# Design review: a minibinder against a TY-Chap domain protein

## The starting interface

The starting design was a 90-residue minibinder against a TY-Chap N-terminal domain-containing protein.

Target sequence: MQQQEHTAAVIARALDKLISEGTDGSYLIVAIDEVYFQFLSIGDLQQRWLYCEAVSNEFLPEGQKLEPEQITALTLLGFVETVETPNYSCDFNISDSAVLADIGRMTLQVFATIYLCPSDSEVDIDLHIEESPPELRLDD

Starting design: GSLFFLIIMHLSPPSEEASVSYEEEPGGIVTFHLRAGGRLLVVRRTVESEEDERIAEEIRRLFEEAARDPSLIEELIERLKELREEARRR

The two are predicted to dock like this:
């Protein structure tokens, strides 16, 4: 079935748009129900990085919490506990566009194999591009 | 299913002013943003029933309160988790 490859490509395109058009306050959320990744673009035009958070038990509802073995699997992929937020984070160096496709596939694999989301789950993709600096957004 | 209630928090660039915004999307999805205290708090959820609407209005009031007093953000997050559990039981 090519559904997973299509979804991974959509995620990769959204990541590319986040990197190319995103400003402070911009993000991409990729979610199945209450299980999510969030991405921020960090770095500059010559050294592009994505900051990624995978949801933790702090924000997961009852019945969807991770077991210790699942948490270990996340850390083996390079996700670490953060001090500033209670989620797991990973930075990706974007050396070429093929990395974005790999990240898209990785998120779907993690949903399926670590968070144990059903393979036919609907993926919600929310790209938010901030139009102006946050300090200028109070003009309703 | 298609019903969800996401609670997402991350650090944001420093800002002198707090802000709250609300965005509606097709499919009854509402996204709430709170920028305050060096944080961005996002709630993204489906709103279908009258009970969903009442919860959305409470979220709005809580976000506006925390925008005026960012020291309330941790309490707000705990209240959001309670609201999520109430929504899931209904």
């Amino acid at each position: 079935m090519q559904q997973q490859e299509h979804t991974a490509a959509v995620i990769a395109r959204a990541l590319d748009k986040l990197i190319s058009e995103g400003t402070d306050g911009s993000y991409l959320i990729v979610a199945i129900d209450e299980v999510y990744f969030q991405f921020l673009s960090i770095g500059d035009l010559q050294q592009r990085w994505l900051y990624c958070e995978a949801v933790s038990n702090e924000f997961l509802p009852e019945g969807q919490k991770l077991e210790p073995e699942q948490i270990t699997a996340l850390t083996l992929l390079g996700f670490v506990e953060t001090v500033e937020t209670p989620n797991y984070s990973c930075d990706f160096n974007i050396s070429d566009s093929a990395v974005l496709a790999d990240i898209g596939r990785m998120t779907l694999q993690v949903f399926a194999t670590i968070y144990l989301c059903p393979s036919d789950s609907e993926v919600d993709i929310d790209l938010h591009i901030e139009e102006s600096p946050p300090e200028l957004r109070l003009d309703d | 299913g298609s019903l969800f209630f996401l609670i997402i928090m991350h650090l944001s660039p420093p800002s002198e002013e707090a802000s709250v915004s609300y965005e509606e999307e097709p499919g009854g999805i509402v996204t709430f943003h709170l920028r305050a205290g060096g944080r961005l708090l996002v709630v993204r959820r489906t709103v279908e029933s009258e009970e969903d609407e009442r919860i959305a209005e409470e979220i709005r009031r809580l976000f506006e309160e925390a925008a005026r007093d960012p020291s309330l953000i941790e309490e707000l997050i705990e209240r959001l988790k309670e609201l999520r559990e109430e929504a899931r039981r209904r």

The binder's first strand made backbone hydrogen bonds to target Glu34 and Gln38, laying Leu6, Ile8 and His10 across the target's sheet. Binder His33, Leu40 and Val42 gathered around target Tyr27, and binder Arg44 paired with target Asp124 and Asp126. The binder's second helix met the target loop from Glu58 to Pro61.

All structures and outcomes here were computed, and none was tested experimentally. Each design added binder mutations to the reference, meaning the best design up to that point.

## The second helix and the target's sheet

Mutating valine 42 to isoleucine, lysine 81 to phenylalanine and arginine 84 to lysine caused a large predicted loss. No reliable pose emerged. Binder Lys81 had formed a salt bridge with target Glu58, and Arg84 had hydrogen-bonded to the backbone of target Phe59. Phenylalanine cannot form a salt bridge, which may have contributed.

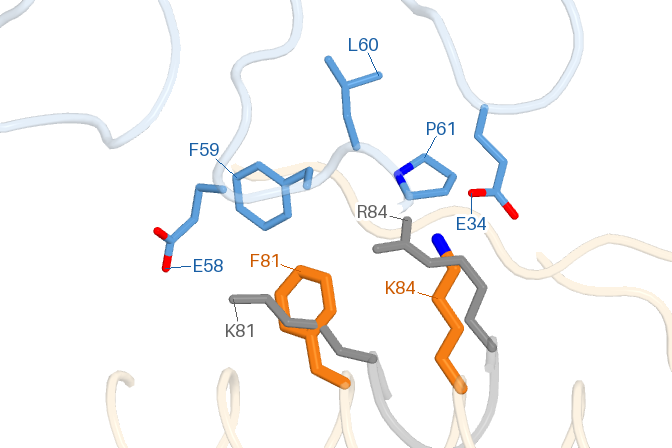
Arginine 84 to lysine and lysine 81 to phenylalanine, with old side chains gray, new ones orange, and target residues including Glu58 and Phe59 blue. Throughout, dashed lines are the polar contacts of just the one model drawn; some don't hold up in repeat predictions, and the text doesn't count them.

With histidine 10 to phenylalanine and isoleucine 77 to arginine, the design ranked higher and became the reference. Binder Phe10 kept the histidine's contacts with target Gln38 and Leu40 and also reached Tyr27. Where binder Ile77 had only grazed target Phe59, Arg77 lay against it and paired with Glu58. Either better hydrophobic packing or the new charge pair could have helped.

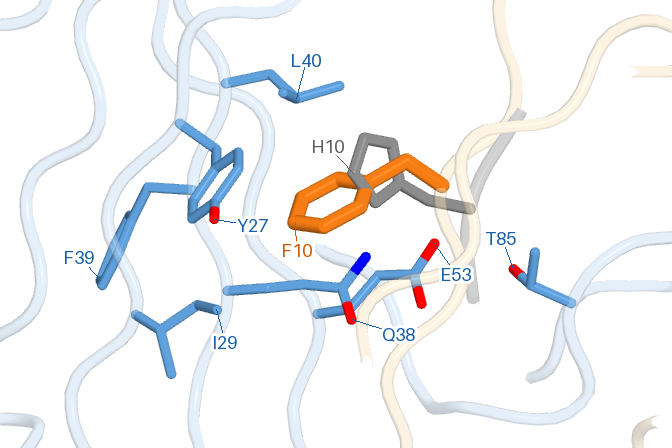
Histidine 10 to phenylalanine, beside target Tyr27, Gln38 and Leu40.

## Around target Tyr27

Histidine 33 to arginine with arginine 84 to glutamine sharply decreased predicted affinity. Binder Arg33 kept a hydrogen bond to target Tyr27 and added one to His128, but Gln84 lost the bond to target Phe59. The binder shifted, and its first strand lost contacts with target Ala31 and Glu34, which may have outweighed the addition.

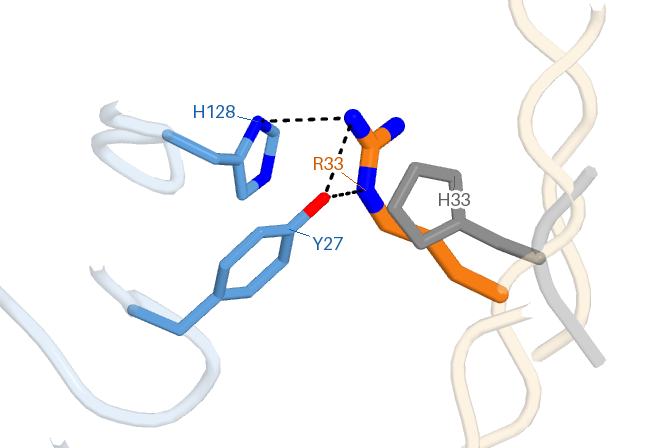
Histidine 33 to arginine, with target Tyr27 and His128.

A design combining methionine 9 to valine, histidine 33 to serine and leucine 40 to phenylalanine ranked far lower. It could not be placed with confidence. Binder Met9 had bonded to target Gln38 through its backbone, while His33 and Leu40 had both touched target Tyr27. Shrinking one neighbor of that ring and enlarging another may have spoiled the fit.

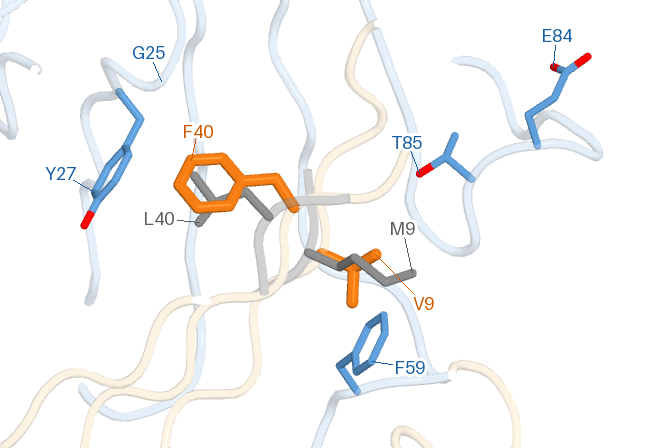
Methionine 9 to valine and leucine 40 to phenylalanine, with target Gly25, Tyr27 and Thr85.

## The first strand and its neighbors

Leucine 3 to valine and phenylalanine 10 to tryptophan were together expected to reduce affinity greatly. The pose became uncertain. Binder Leu3 had hardly met the target, whereas Phe10 had sat among target Tyr27, Gln38 and Leu40, so the bulkier tryptophan was the likelier cause.

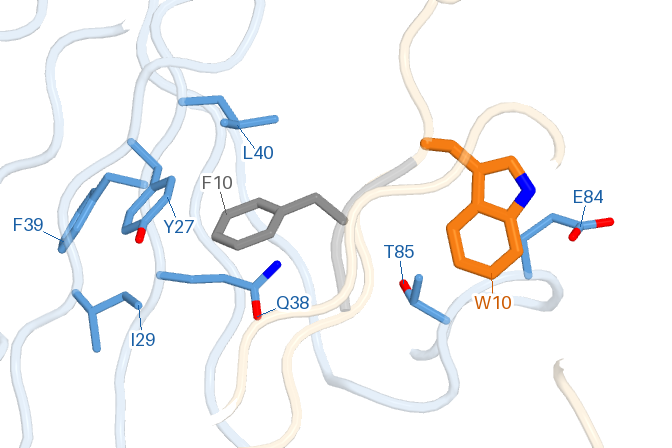
Phenylalanine 10 to tryptophan, laid onto the earlier pose near target Tyr27, Gln38 and Leu40.

Isoleucine 8 to asparagine, histidine 33 to arginine and arginine 84 to glutamine gave a large predicted loss. Binder Ile8 had covered target Ile29, Tyr36 and Gln38; in a shifted pose, Asn8 only brushed target Gln38, Glu53 and Pro86. Binder Arg33 and Gln84 hydrogen-bonded to target Tyr27 and Glu34 respectively, but the first strand again lost its hold near target Ala31.

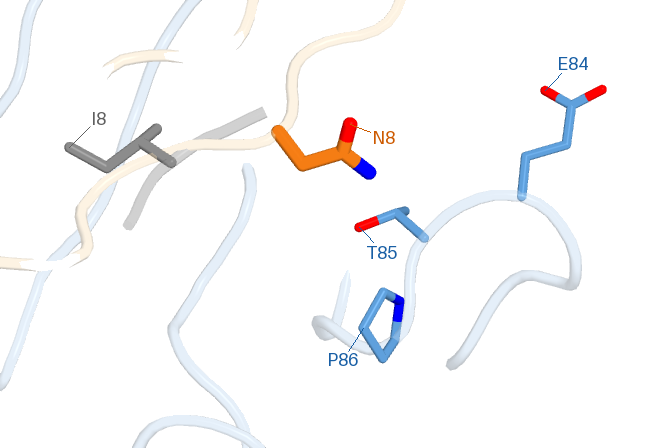
Isoleucine 8 to asparagine, with the old binder laid onto the new pose near target Glu84, Thr85 and Pro86.

After phenylalanine 4 to leucine, phenylalanine 5 to tyrosine and arginine 35 to glycine, predicted affinity fell steeply. No dependable pose remained. Binder Phe4 had touched target Asp33, Phe5 had made a backbone bond to target Glu34, and Arg35 had paired with target Glu130. Glycine removed that charge and may also have destabilized the binder's third strand.

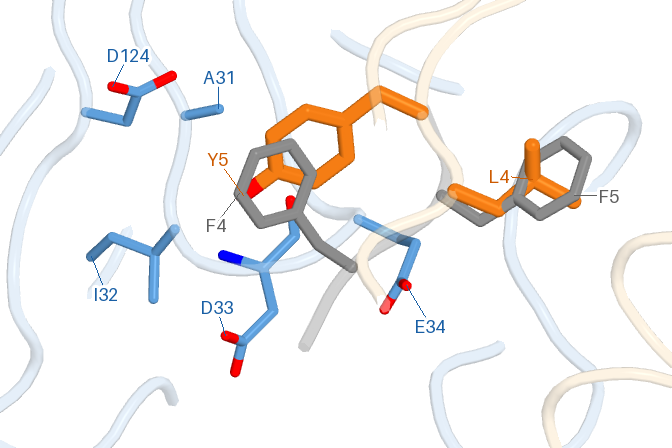
Phenylalanine 5 to tyrosine and phenylalanine 4 to leucine, laid onto the earlier pose near target Asp33 and Glu34.

Returning phenylalanine 10 to histidine while mutating histidine 33 to threonine ranked far lower. The binder's placement was unresolved. Both replaced residues had touched target Tyr27. Since the starting design had docked with His10, suspicion fell on the short threonine or on the combination.

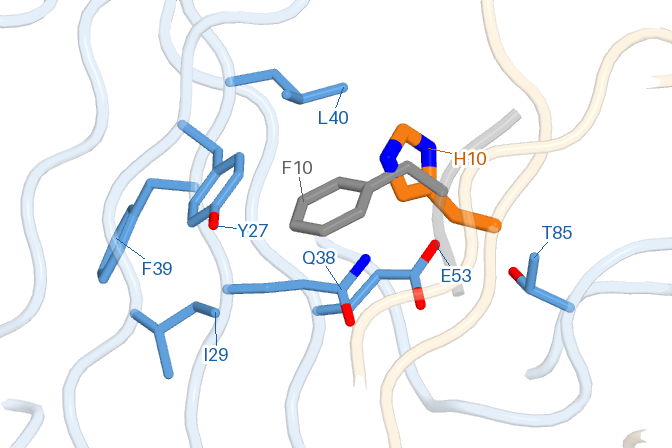
Phenylalanine 10 to histidine, laid onto the earlier pose beside target Tyr27, Gln38 and Leu40.

Isoleucine 8 to asparagine, serine 12 to valine and histidine 33 to arginine produced a large predicted gain, and all three entered the reference. Binder Asn8 stayed against target Ile29 and hydrogen-bonded to Gln38, Arg33 bonded to target His128 as well as Tyr27, and Phe10 gained target Ile29. Position 12 had no lasting contact before or after. The new hydrogen bonds plausibly helped, although the same Asn8 and Arg33 had fared poorly alongside Ser12 and Gln84.

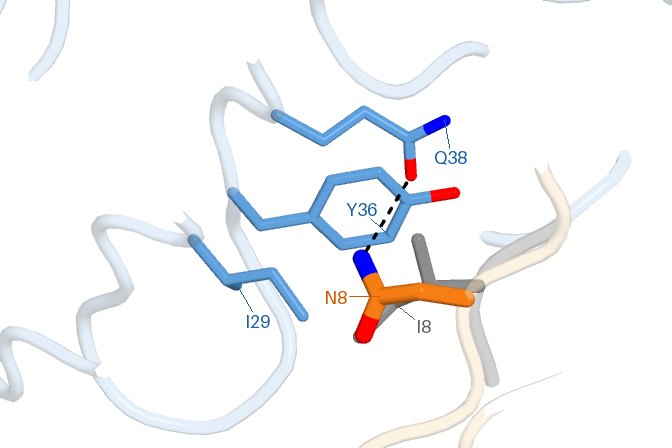
Isoleucine 8 to asparagine, with target Ile29, Tyr36 and Gln38.

Mutating phenylalanine 10 to arginine, valine 12 to phenylalanine and serine 19 to threonine was expected to reduce affinity substantially. In a shifted pose, binder Arg10 paired with target Glu84, away from the patch that phenylalanine had filled. Binder Phe12 found target Leu40, Ile42 and Tyr51, while position 19 stayed out of contact. The largely nonpolar patch probably suited a charged side chain poorly.

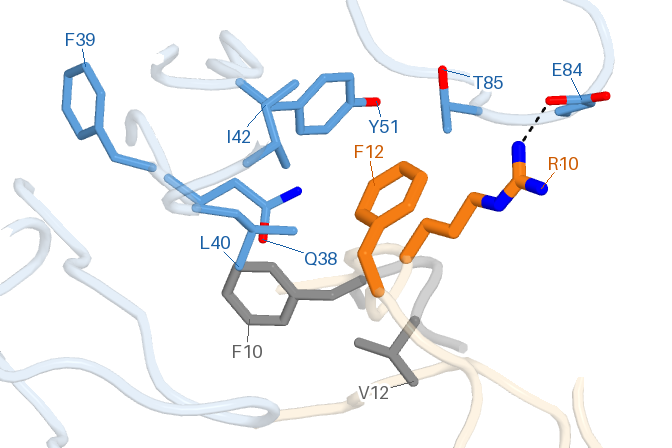
Phenylalanine 10 to arginine and valine 12 to phenylalanine, with target Leu40, Tyr51 and Glu84.

The design with phenylalanine 5 to arginine, asparagine 8 to isoleucine and phenylalanine 10 to arginine ranked far lower. Binder Arg5 gained a salt bridge to target Asp124, but Ile8 moved to target Phe59 and Arg10 to target Tyr51. The backbone bond to target Gln38 passed from binder position 9 to 8, suggesting that the strand had slipped out of register.

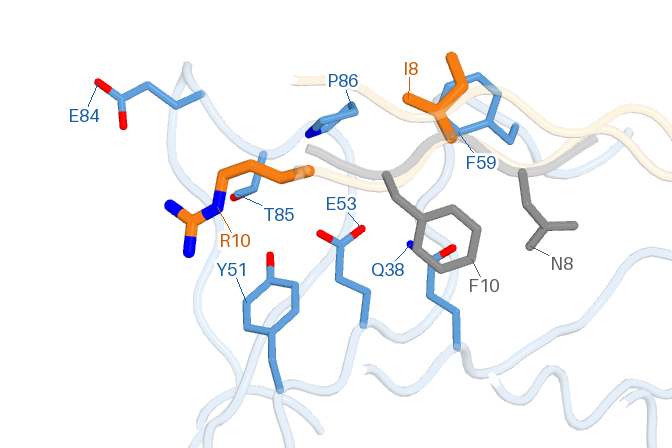
Phenylalanine 10 to arginine and asparagine 8 to isoleucine, with target Gln38, Tyr51 and Phe59.

## The flanks at target His128 and Glu34

Leucine 11 to lysine with arginine 33 to leucine brought a steep decrease in predicted affinity. Binder Leu33 still touched target Tyr27 but could not make arginine's hydrogen bonds to it or to His128. Binder Lys11 gave up the leucine's packing against target Glu84 and Thr85 without gaining a salt bridge. Either loss could have mattered.

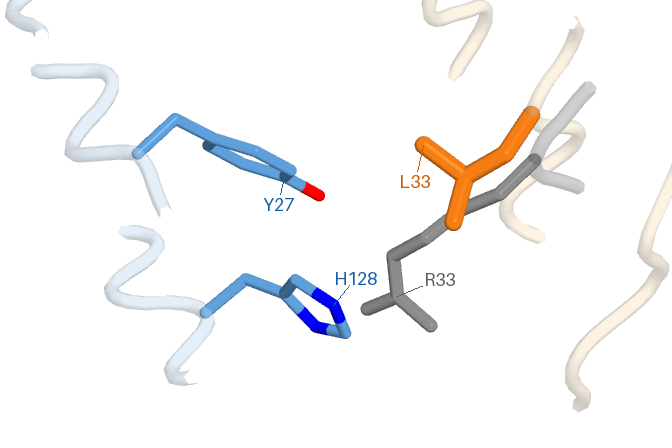
Arginine 33 to leucine, beside target Tyr27 and His128.

Threonine 46 to aspartate and arginine 84 to glutamine were expected to enhance affinity, and both were carried forward. Binder Gln84 stayed against target Glu34 but lost the bond to Phe59, and position 46 made no stable contact in either form. Binder Pro13 regained target Asp24. These contacts did not clearly explain the gain, especially as Gln84 had appeared in much poorer designs.

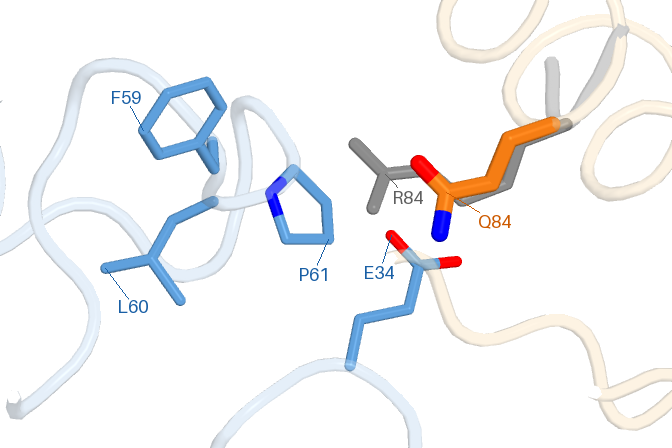
Arginine 84 to glutamine, with target Glu34, Phe59 and Pro61.

With valine 42 to isoleucine, arginine 77 to valine and glutamine 84 to lysine, the design ranked lower. Binder Ile42 kept the contact with target Tyr27, and Lys84 added a salt bridge to target Glu34. However, Val77 scarcely reached target Phe59 and binder Phe10 lost target Ile29, so reduced packing may have outweighed the charge pair.

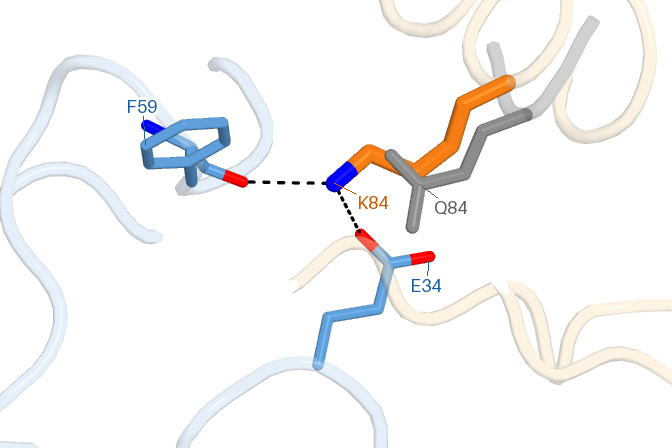
Glutamine 84 to lysine, near target Glu34 and Phe59.

Arginine 33 to tyrosine, valine 42 to methionine and arginine 44 to serine led to a large predicted loss. No trustworthy pose was found. The mutations altered two neighbors of target Tyr27 and removed the charge that had paired with target Asp124 and Asp126, so their effects could not be separated.

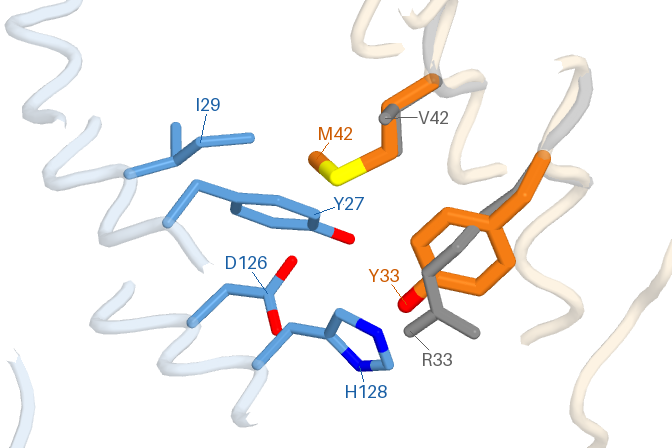
Arginine 33 to tyrosine and valine 42 to methionine, laid onto the earlier pose near target Tyr27, Asp126 and His128.

## The first strand and its flanking loops

Phenylalanine 4 to leucine with methionine 9 to phenylalanine left predicted affinity essentially unchanged, and the reference stood. Binder Leu4 lost the contact with target Asp124 and only skimmed Asp33. Binder Phe9 kept the backbone bond to target Gln38 and added contact with Thr85. The effects may have been small or may have cancelled.

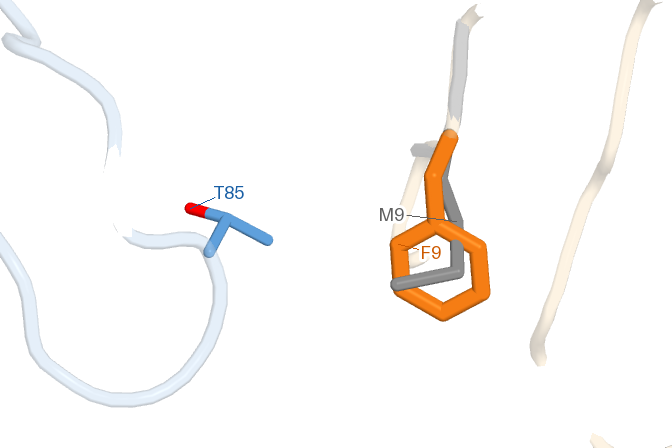
Methionine 9 to phenylalanine, beside target Thr85.

Asparagine 8 to glutamine with proline 13 to serine ranked far lower. Binder Gln8 lay against target Ile29, Tyr36 and Gln38 but lacked the asparagine's hydrogen bond. Binder Ser13 replaced proline's packing against target Asp24 with hydrogen bonds. The longer amide may have fitted poorly, or the loop may have needed proline's rigidity.

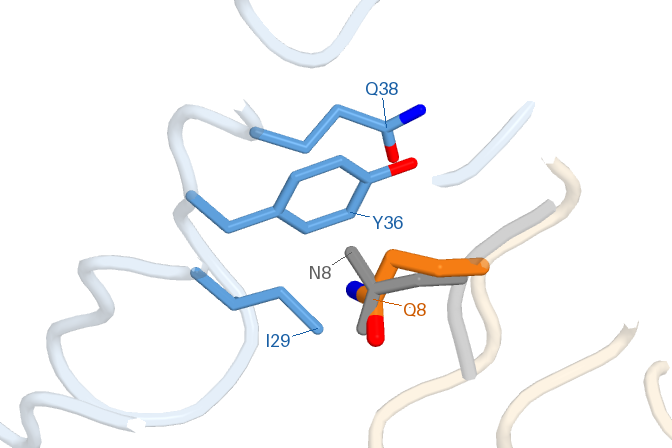
Asparagine 8 to glutamine, with target Ile29, Tyr36 and Gln38.

## The whole interface

The best design carried Asn8, Phe10, Val12, Arg33, Asp46, Arg77 and Gln84. It ranked far higher than the start, with a confidently predicted interface.

Final design: GSLFFLINMFLVPPSEEASVSYEEEPGGIVTFRLRAGGRLLVVRRDVESEEDERIAEEIRRLFEEAARDPSLIEELRERLKELQEEARRR

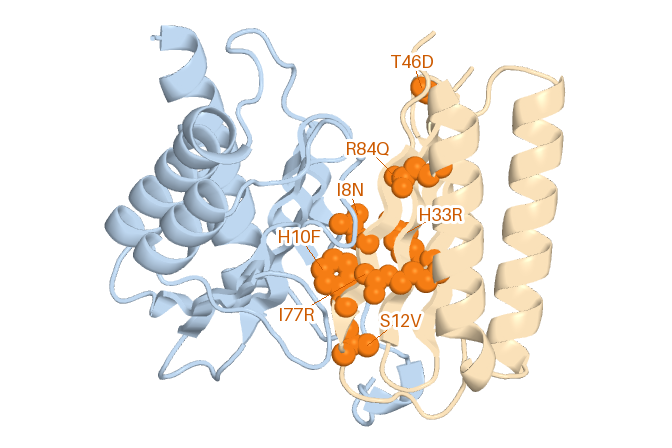
The final complex, with the target pale blue, the binder pale orange and side chains that differ from the start as orange spheres.

The predictions favored a first strand held in register by a backbone bond from binder position 9 to target Gln38. Beside it, they favored phenylalanine at 10, against target Tyr27, Ile29 and Leu40, and a short amide at 8 that could bond to target Gln38. Target Tyr27 was best served by arginine at binder position 33, which also reached target His128, with aliphatic residues at binder 40 and 42. Long basic side chains lined the edges: binder Arg44 at target Asp124 and Asp126, Arg77 and Lys81 at the target's Glu58–Phe59 loop, and Arg88 at target Glu34.

The predictions disfavored designs with arginine or tryptophan at binder position 10, glutamine at 8, or serine, threonine, leucine or tyrosine at 33, and those that stripped the charge from 35, 44, 77 or 81. All these preferences were inferred from combined mutations, and context mattered: the best design differed from a far lower-ranked one only by Val12 and Asp46, neither of which steadily touched the target.